# Edits to a helical minibinder against a Boletales GSKIP domain protein

The target is a GSKIP domain-containing protein from the fungal order Boletales. Its site is largely helical, with aromatic and aliphatic side chains interspersed with charged ones.

Target sequence: MSVPHWMSRLYNRVSKGWRPNFQATDNMTSSSSSFYYNELRRALSEQSFGLTRYDVARQYTAHEASAFVTLLEGTTLKVSLNARGYRFDGGQTLESIEGLLQSVSPMYLQKRRDTLFAKLQDLQ

Starting binder, 73 residues: PTLKEQVEEYRRELKEIRAEGERHLRELEEEARRKGASPDLRAKIAMARSYLRLANASIEEAEIALKILDALQ

The predicted pose of the binder on its target:
């Protein structure tokens, strides 16, 4: 499946961003069958500052990917990504990995704020 | 330009791209209502929704960064 122009523009703009110190992310448009897997992997890799660890399941479908995420608090939860969004097992669906993580991890929220603050000071 | 101005421009550009994506999604959804949603059309809709989630998350992050930059004044 080829992607519309606006999708390529979005991905390229996000990749260049205002955050020049972030590691480059994988191409989100590589394949429709692996889209959720690639997006989940990309999203979690950007959150590694606020996680103890994560393990993206190698088994996925064209419609859903999942990962095990160990929070800074020590709890391990399963997150999935599908057309409805990000969801912890048994929890509500949210639009972003950031929203999902901050809903369950006060330590993630603090680390996110500290990390963003430090990066913004470096850019000034 | 200042860092704040760069983040504001980033947010503005993402909002423009999001508006284009929202139009595209509405067109796909209307087609699905008129003709029924084939597997190919459902995949296109799911992909458009996923990219719009990326746009929304990126815009939200820019808004948070702008609040932090204002607080650093």
């Amino acid at each position: 499946m080829s992607v519309p122009h606006w999708m390529s523009r979005l991905y390229n703009r996000v990749s260049k961003g205002w955050r020049p110190n972030f590691q480059a992310t994988d191409n989100m448009t590589s394949s429709s069958s692996s889209f959720y897997y690639n997006e989940l992997r990309r999203a979690l890799s950007e959150q590694s500052f606020g996680l103890t660890r994560y393990d993206v399941a190698r088994q996925y479908t064209a419609h859903e990917a999942s990962a095990f995420v160990t929070l800074l608090e020590g709890t391990t939860l399963k997150v999935s990504l599908n057309a409805r969004g990000y969801r912890f097992d048994g929890g509500q669906t949210l639009e972003s990995i950031e929203g999902l993580l901050q809903s369950v991890s006060p330590m993630y929220l603090q680390k996110r704020r500290d990390t963003l603050f430090a990066k913004l000071q470096d850019l000034q | 330009p200042t860092l704040k101005e760069q983040v504001e421009e980033y947010r503005r550009e993402l909002k423009e791209i999001r508006a284009e994506g929202e139009r595209h999604l509405r067109e796909l959804e209307e087609e699905a209502r008129r003709k029924g949603a084939s597997p190919d059309l459902r995949a296109k809709i799911a992909m458009a929704r996923s990219y719009l989630r990326l746009a929304n998350a990126s815009i939200e992050e820019a808004e948070i960064a702008l609040k932090i930059l204002d607080a650093l004044q």

The binder's first helix lies along target W6, R9, L10, R13 and W18. Its second helix shares part of that surface and also reaches target F35, E95, L116, F117 and L120. None of these binders has been made or tested, and all structures and outcomes are computed. Each variant is compared with the parent sequence, the best design up to that point, and its edits are carried forward only where stated.

1. V7A+A65V changes two binder residues that rest against target W18, with A65 also touching target L120. The variant scores below the parent sequence. Both new side chains still reach target W18, but the binder shifts, and its V65 and L3 lose contact with target L120. The altered side-chain volumes may unsettle this end of the interface, though neither edit can be singled out.

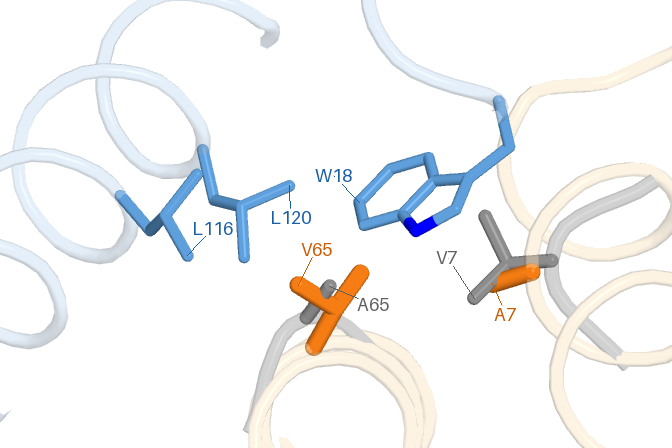
V7A+A65V near target W18, L116 and L120, with the parent binder overlaid on the new pose, old side chains in gray, new ones in orange and target residues in blue. Only one of the repeated predictions is pictured each time, with dashes for its possible hydrogen bonds; the text follows the consensus of the predictions, so the two can differ.

2. Y51P+I68E replaces a tyrosine lying against target W6, M7, L10, M28 and F35, and an isoleucine against target L116, F117 and L120. Predicted binding is about the same. In a shifted pose, binder P51 meets target W6, M7 and Y11, while binder E68 has no stable partner. The contacts do not explain why these losses are tolerated.

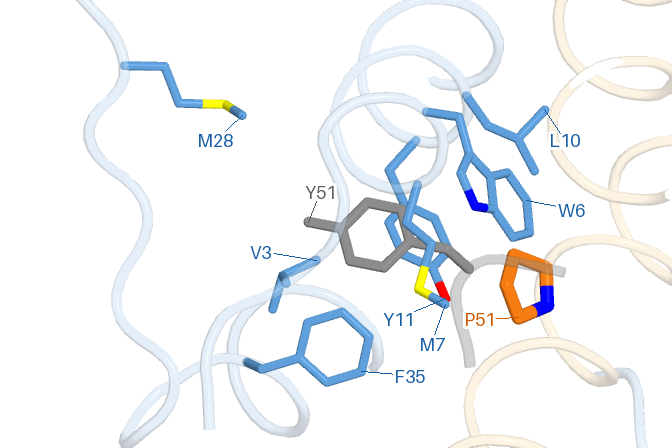
Y51P among target W6, M7, L10, Y11 and F35.

3. G21Y+R53W alters a glycine that grazes target W6 and an arginine that forms a salt bridge with target E95 and a hydrogen bond to the target A83 backbone. This variant scores far below the parent sequence. It cannot be placed reliably on the target. Crowding by either ring or loss of the arginine's polar contacts could be responsible.

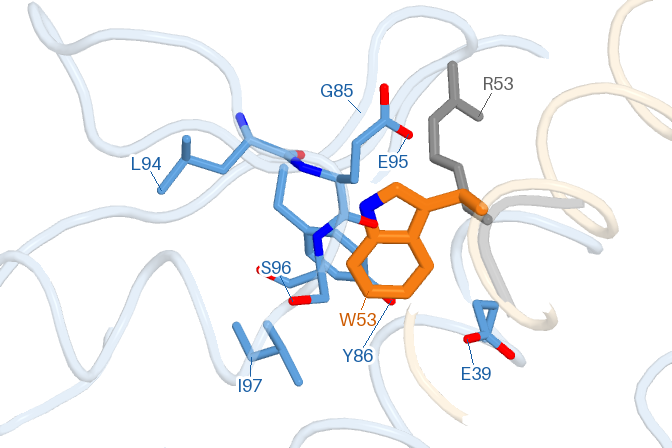
R53W overlaid on the parent pose, near target E39, Y86 and E95.

4. L54E puts an acid in place of a second-helix leucine that touches target L10 and V14. The modelled interaction gets much stronger, and the variant becomes the parent sequence. Binder E54 forms salt bridges with target R19 and R42 and lies against target F22, while binder S50 and R53 gain polar contacts with target E39. The new charge pairs probably outweigh repulsion from nearby target E46.

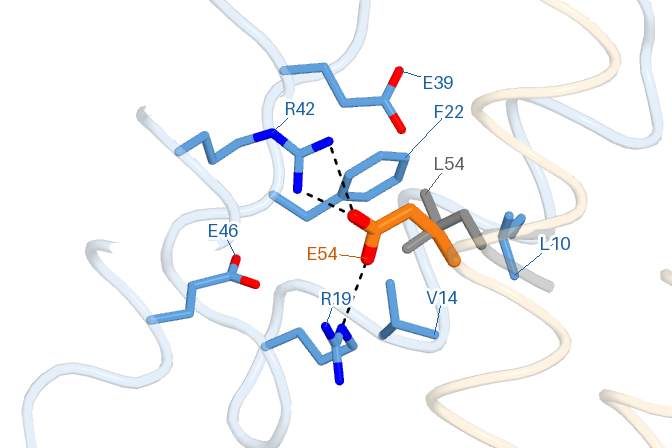
L54E with target L10, V14, R19, F22, R42 and E46.

5. E20T shortens a first-helix glutamate that rests on target W6 and pairs with target R9. The variant is predicted to bind far worse. No dependable pose emerges, plausibly because threonine lacks the reach and charge for those contacts and is less suited to a helix.

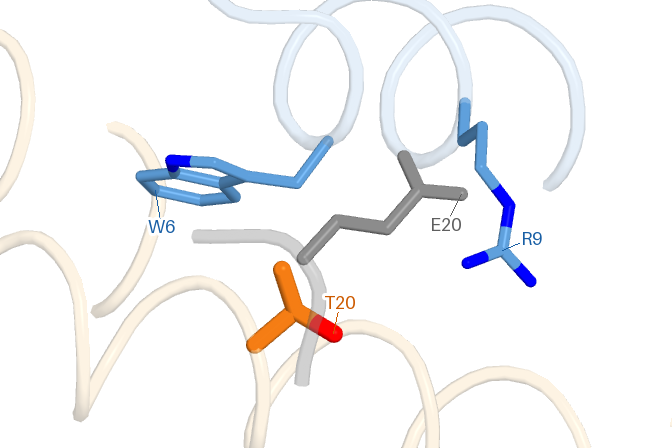
E20T beside target W6 and R9.

6. N56T exchanges a second-helix asparagine that hydrogen-bonds to target E95. It scores above the parent sequence and is carried forward. Threonine keeps the hydrogen bond. Binder E54 is no longer close to target E46, which may ease repulsion, but binder E60 loses its salt bridge with target R112, so the contacts give no clear explanation.

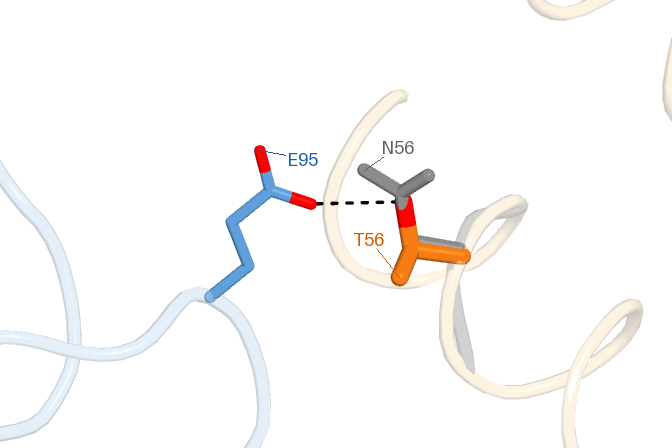
N56T next to target E95.

7. S50D+A65L changes a serine that touches target F35 and hydrogen-bonds to target E39, along with an alanine set against target W18, L116 and L120. Predicted binding is much worse, and the binder's placement becomes uncertain. Aspartate may repel target E39, or leucine may overfill the space around the alanine.

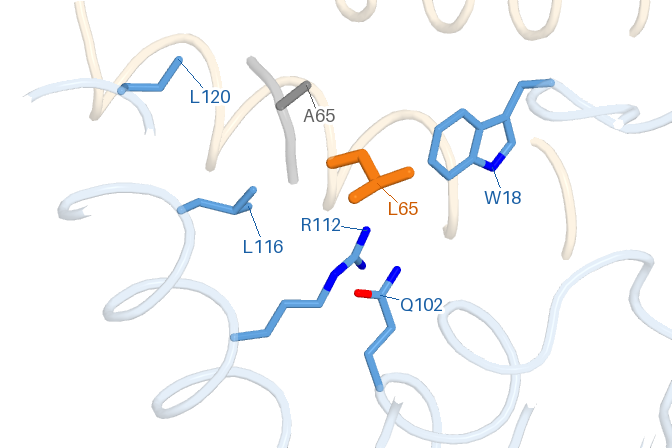
A65L near target W18, L116 and L120.

8. A48G removes a second-helix methyl group that contacts target W6. The modelled interaction gets far weaker. The binder moves, leaving its G48 in marginal contact with target W18 and F22, and its Y10 travels from target R13 and W18 to target V3 and M7. Lost packing and a more flexible helix are both plausible causes.

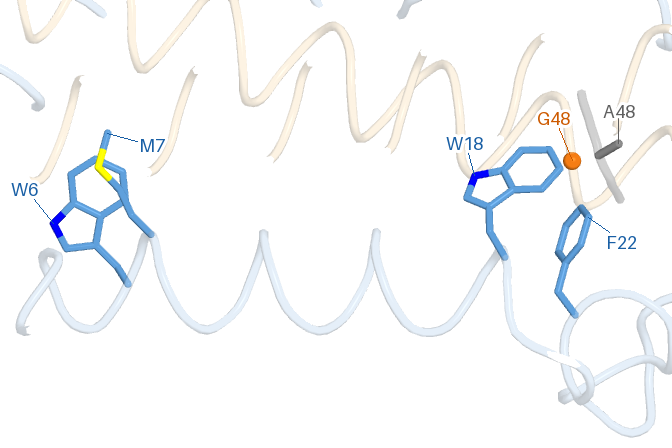
A48G with target W6, M7, W18 and F22.

9. E61Q neutralizes a second-helix glutamate that lies against target W18 and L116 and pairs with target R19. The result scores far below the parent sequence. Glutamine keeps both packing contacts, but the salt bridge disappears and the pose changes. Since the two side chains are similar in size, charge is probably what matters.

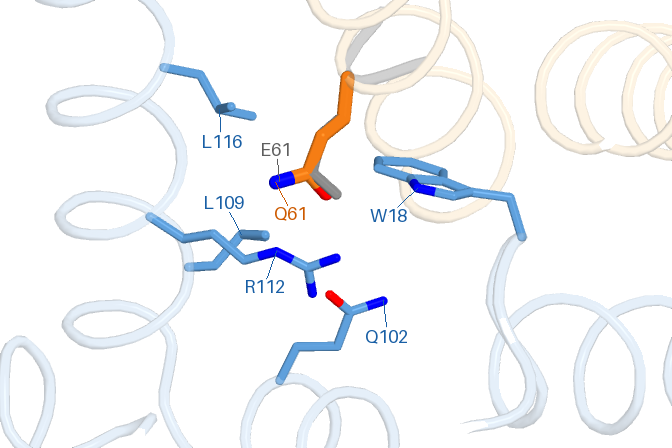
E61Q near target W18, R112 and L116, with the parent binder overlaid on the new pose.

10. Y10L+R53K replaces a tyrosine on target R13 and W18, and an arginine that pairs with target E39 and touches target Y86 and E95. The variant is predicted to bind much worse. Leucine retains the tyrosine's partners, whereas lysine only brushes target L81. This suggests that positive charge alone cannot replace the arginine, although the two edits are not separated.

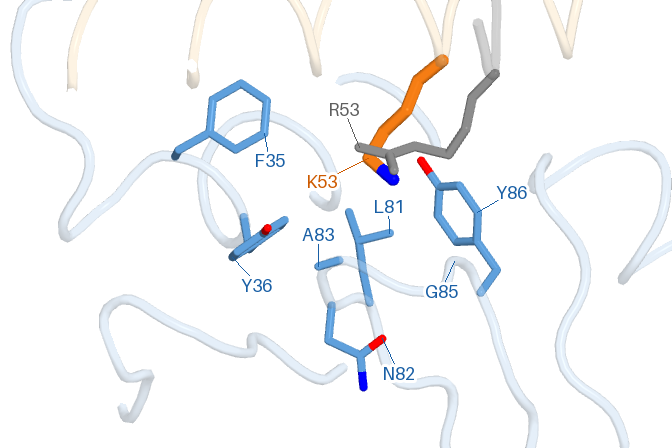
R53K near target F35, Y36, L81 and Y86.

11. K44R+E61D changes a lysine with no lasting target contact and shortens the glutamate that meets target W18, R19 and L116. The modelled interaction gets stronger, and both edits enter the parent sequence. Binder R44 only grazes target N27, while binder D61 keeps the glutamate's contacts and adds a salt bridge with target R112. Binder E16 also pairs with target R9. The added charge pairs may explain the gain, but the credit belongs to the two edits together.

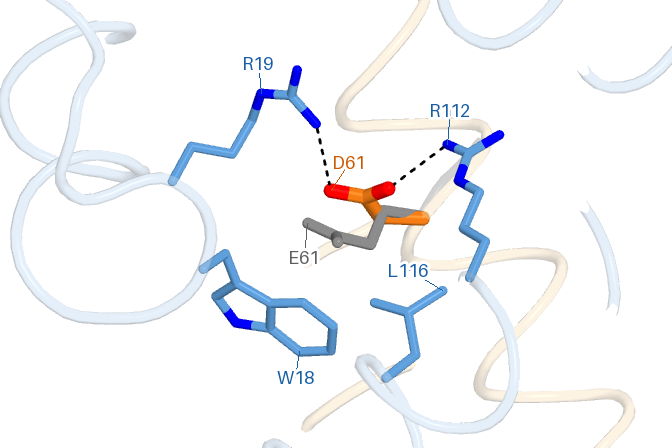
E61D among target W18, R19, R112 and L116.

12. M47P+R49Y alters a methionine resting on target M7, T25 and D26, and an arginine at the edge of target A83. This variant scores below the parent sequence. Proline makes only faint contact with target M7, M28 and F35, and tyrosine stays as peripheral as the arginine. Reduced packing or strain in the second helix could contribute, as could loss of the arginine.

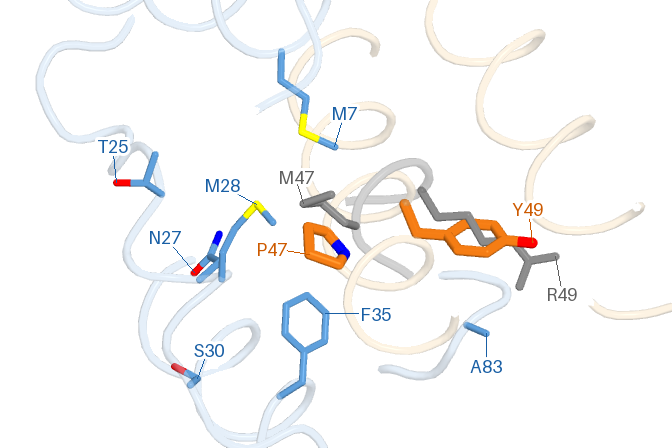
M47P+R49Y with target M7, T25, M28, F35 and A83.

13. L14R introduces a charge at a first-helix leucine in light contact with target L10 and V14. Predicted binding is far worse. The variant has no reliable pose, perhaps because arginine is a poor match for a nonpolar patch next to positively charged target R13.

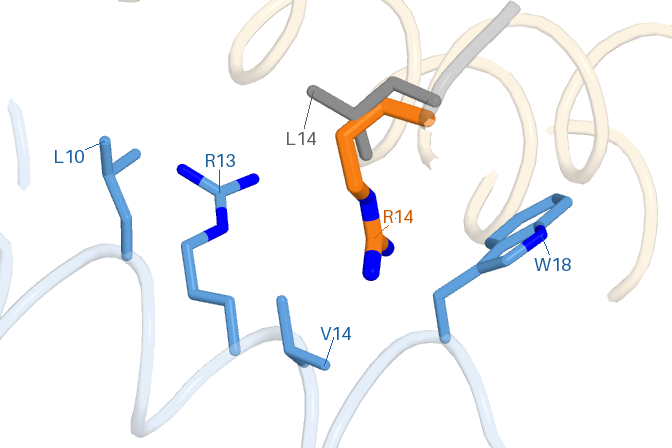
L14R near target L10, R13, V14 and W18.

14. Y10F removes the hydroxyl from a first-helix ring lying on target R13, V14 and W18. It scores about level with the parent sequence, which is retained. Phenylalanine keeps the same partners, suggesting that the hydroxyl adds little.

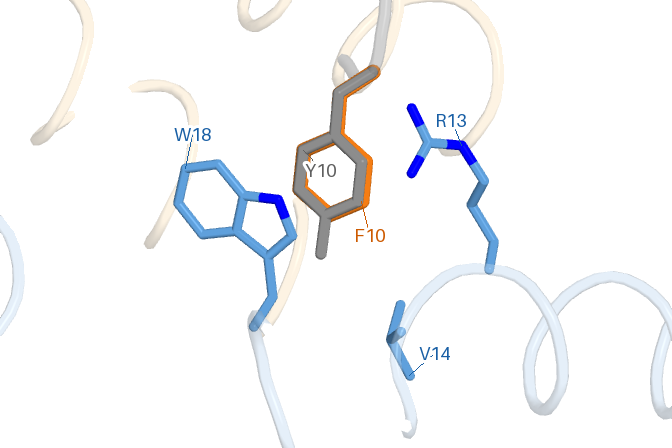
Y10F against target R13, V14 and W18.

15. A57Q enlarges a second-helix alanine whose backbone hydrogen-bonds to target R112. The modelled interaction weakens sharply. Glutamine reaches target R19 and E98, but the backbone bond is lost, as is the packing of binder T56 on target E95. The longer side chain may disturb its polar surroundings.

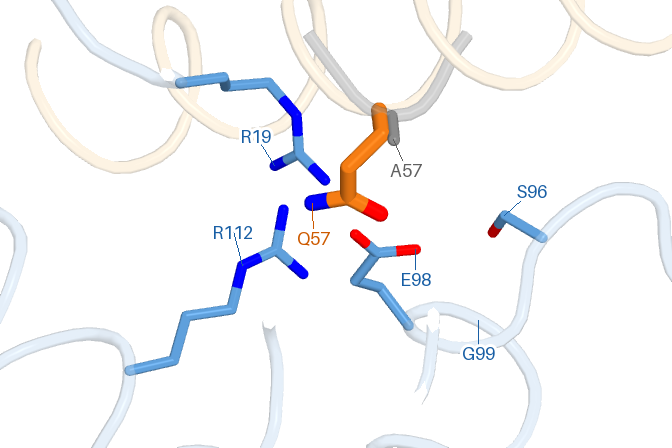
A57Q with target R19, E98 and R112.

16. I68P replaces the isoleucine that now touches target R113, F117 and L120. The variant is predicted to bind far worse. Proline holds no stable contact, and the binder shifts. Glutamate also gives up the packing here in variant 2 without a net penalty, so helix distortion may be the larger problem, although that variant has a different parent and a second edit.

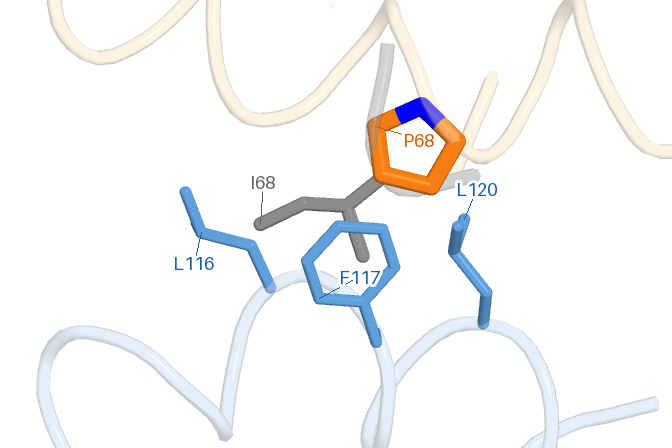
I68P near target L116, F117 and L120, with the parent binder overlaid on the new pose.

17. A57E places an acid at the alanine whose backbone bonds to target R112. It scores far below the parent sequence. Glutamate keeps that bond and gains a salt bridge with target R19, but it sits near the like charge of target E98, and binder T56 again loses its packing on target E95. Because neutral glutamine also fares poorly, size is the likelier common cause.

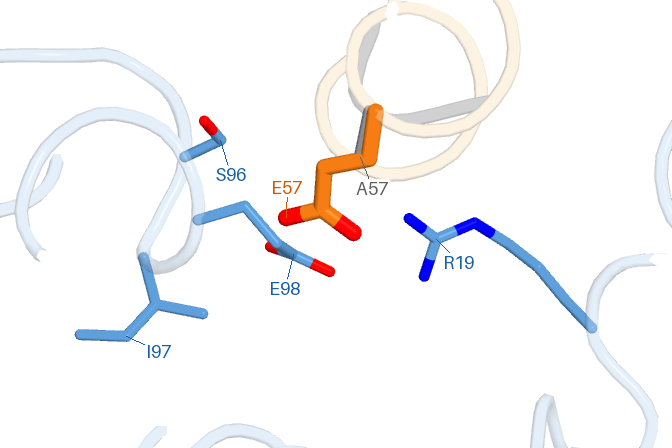
A57E beside target R19, S96 and E98.

18. R49I swaps out the second-helix arginine that skims target A83. The modelled interaction gets weaker. Isoleucine finds no steady partner, and binder R53 loses its contacts with target E39 and Y86. Both variants that replace binder R49 score lower, so it may support the interface indirectly.

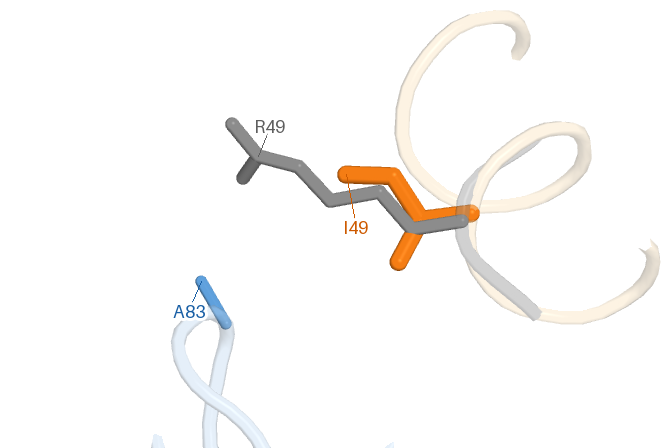
R49I next to target A83.

19. D61Y puts a ring in place of the aspartate that pairs with target R19 and R112 and touches target W18 and L116. The variant is predicted to bind much worse. Tyrosine lies against target R112, R113 and L116 in an altered pose, without the salt bridges. As with E61Q, packing apparently cannot make up for the missing charge.

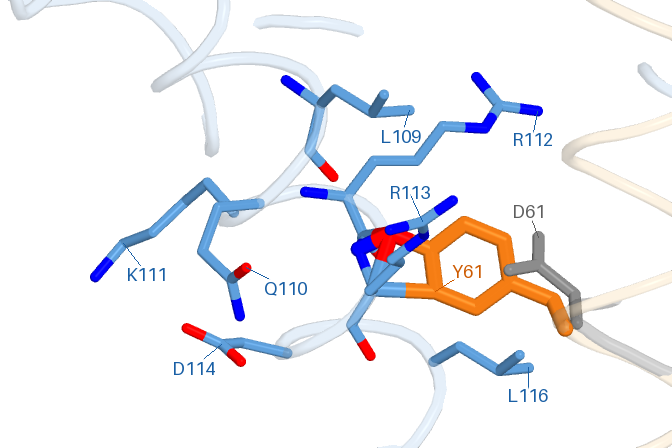
D61Y near target R112, R113 and L116, with the parent binder overlaid on the new pose.

The best design overall is variant 11, which carries K44R+L54E+N56T+E61D. It is predicted to bind far better than the starting binder, and its interface is modelled with confidence.

Final binder: PTLKEQVEEYRRELKEIRAEGERHLRELEEEARRKGASPDLRARIAMARSYLREATASIEDAEIALKILDALQ

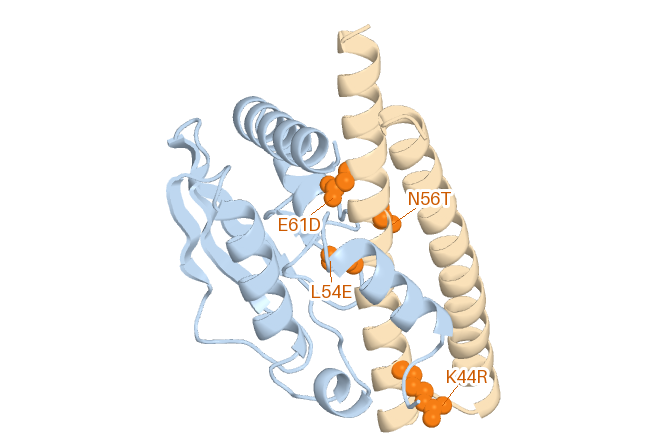
The final complex, with the target in pale blue, the binder in pale orange and the side chains changed by K44R+L54E+N56T+E61D as orange spheres.

The predictions favor a binder that presents acids to this target's arginines. Glutamate at binder position 54 pairs with target R19, aspartate at binder position 61 with target R19 and R112, and binder E20 with target R9. The target's acids suit different partners, with binder R53 and S50 facing target E39 and binder T56 hydrogen-bonding to target E95.

Around these polar contacts, the predictions favor close hydrophobic packing. Binder I17, A48, Y51 and L52 gather around target W6, and binder M47 rests on target M7. Either tyrosine or phenylalanine at binder position 10 covers target R13, V14 and W18, while binder L3, A65, I68 and L69 surround target L120.

The predictions argue against removing the negative charge at binder positions 20 and 61, enlarging binder A57, replacing binder R49, or introducing L14R, A48G or I68P. They also show that a new salt bridge depends on its setting, since glutamate reaches target R19 from both binder positions 54 and 57 but improves predicted binding only at 54.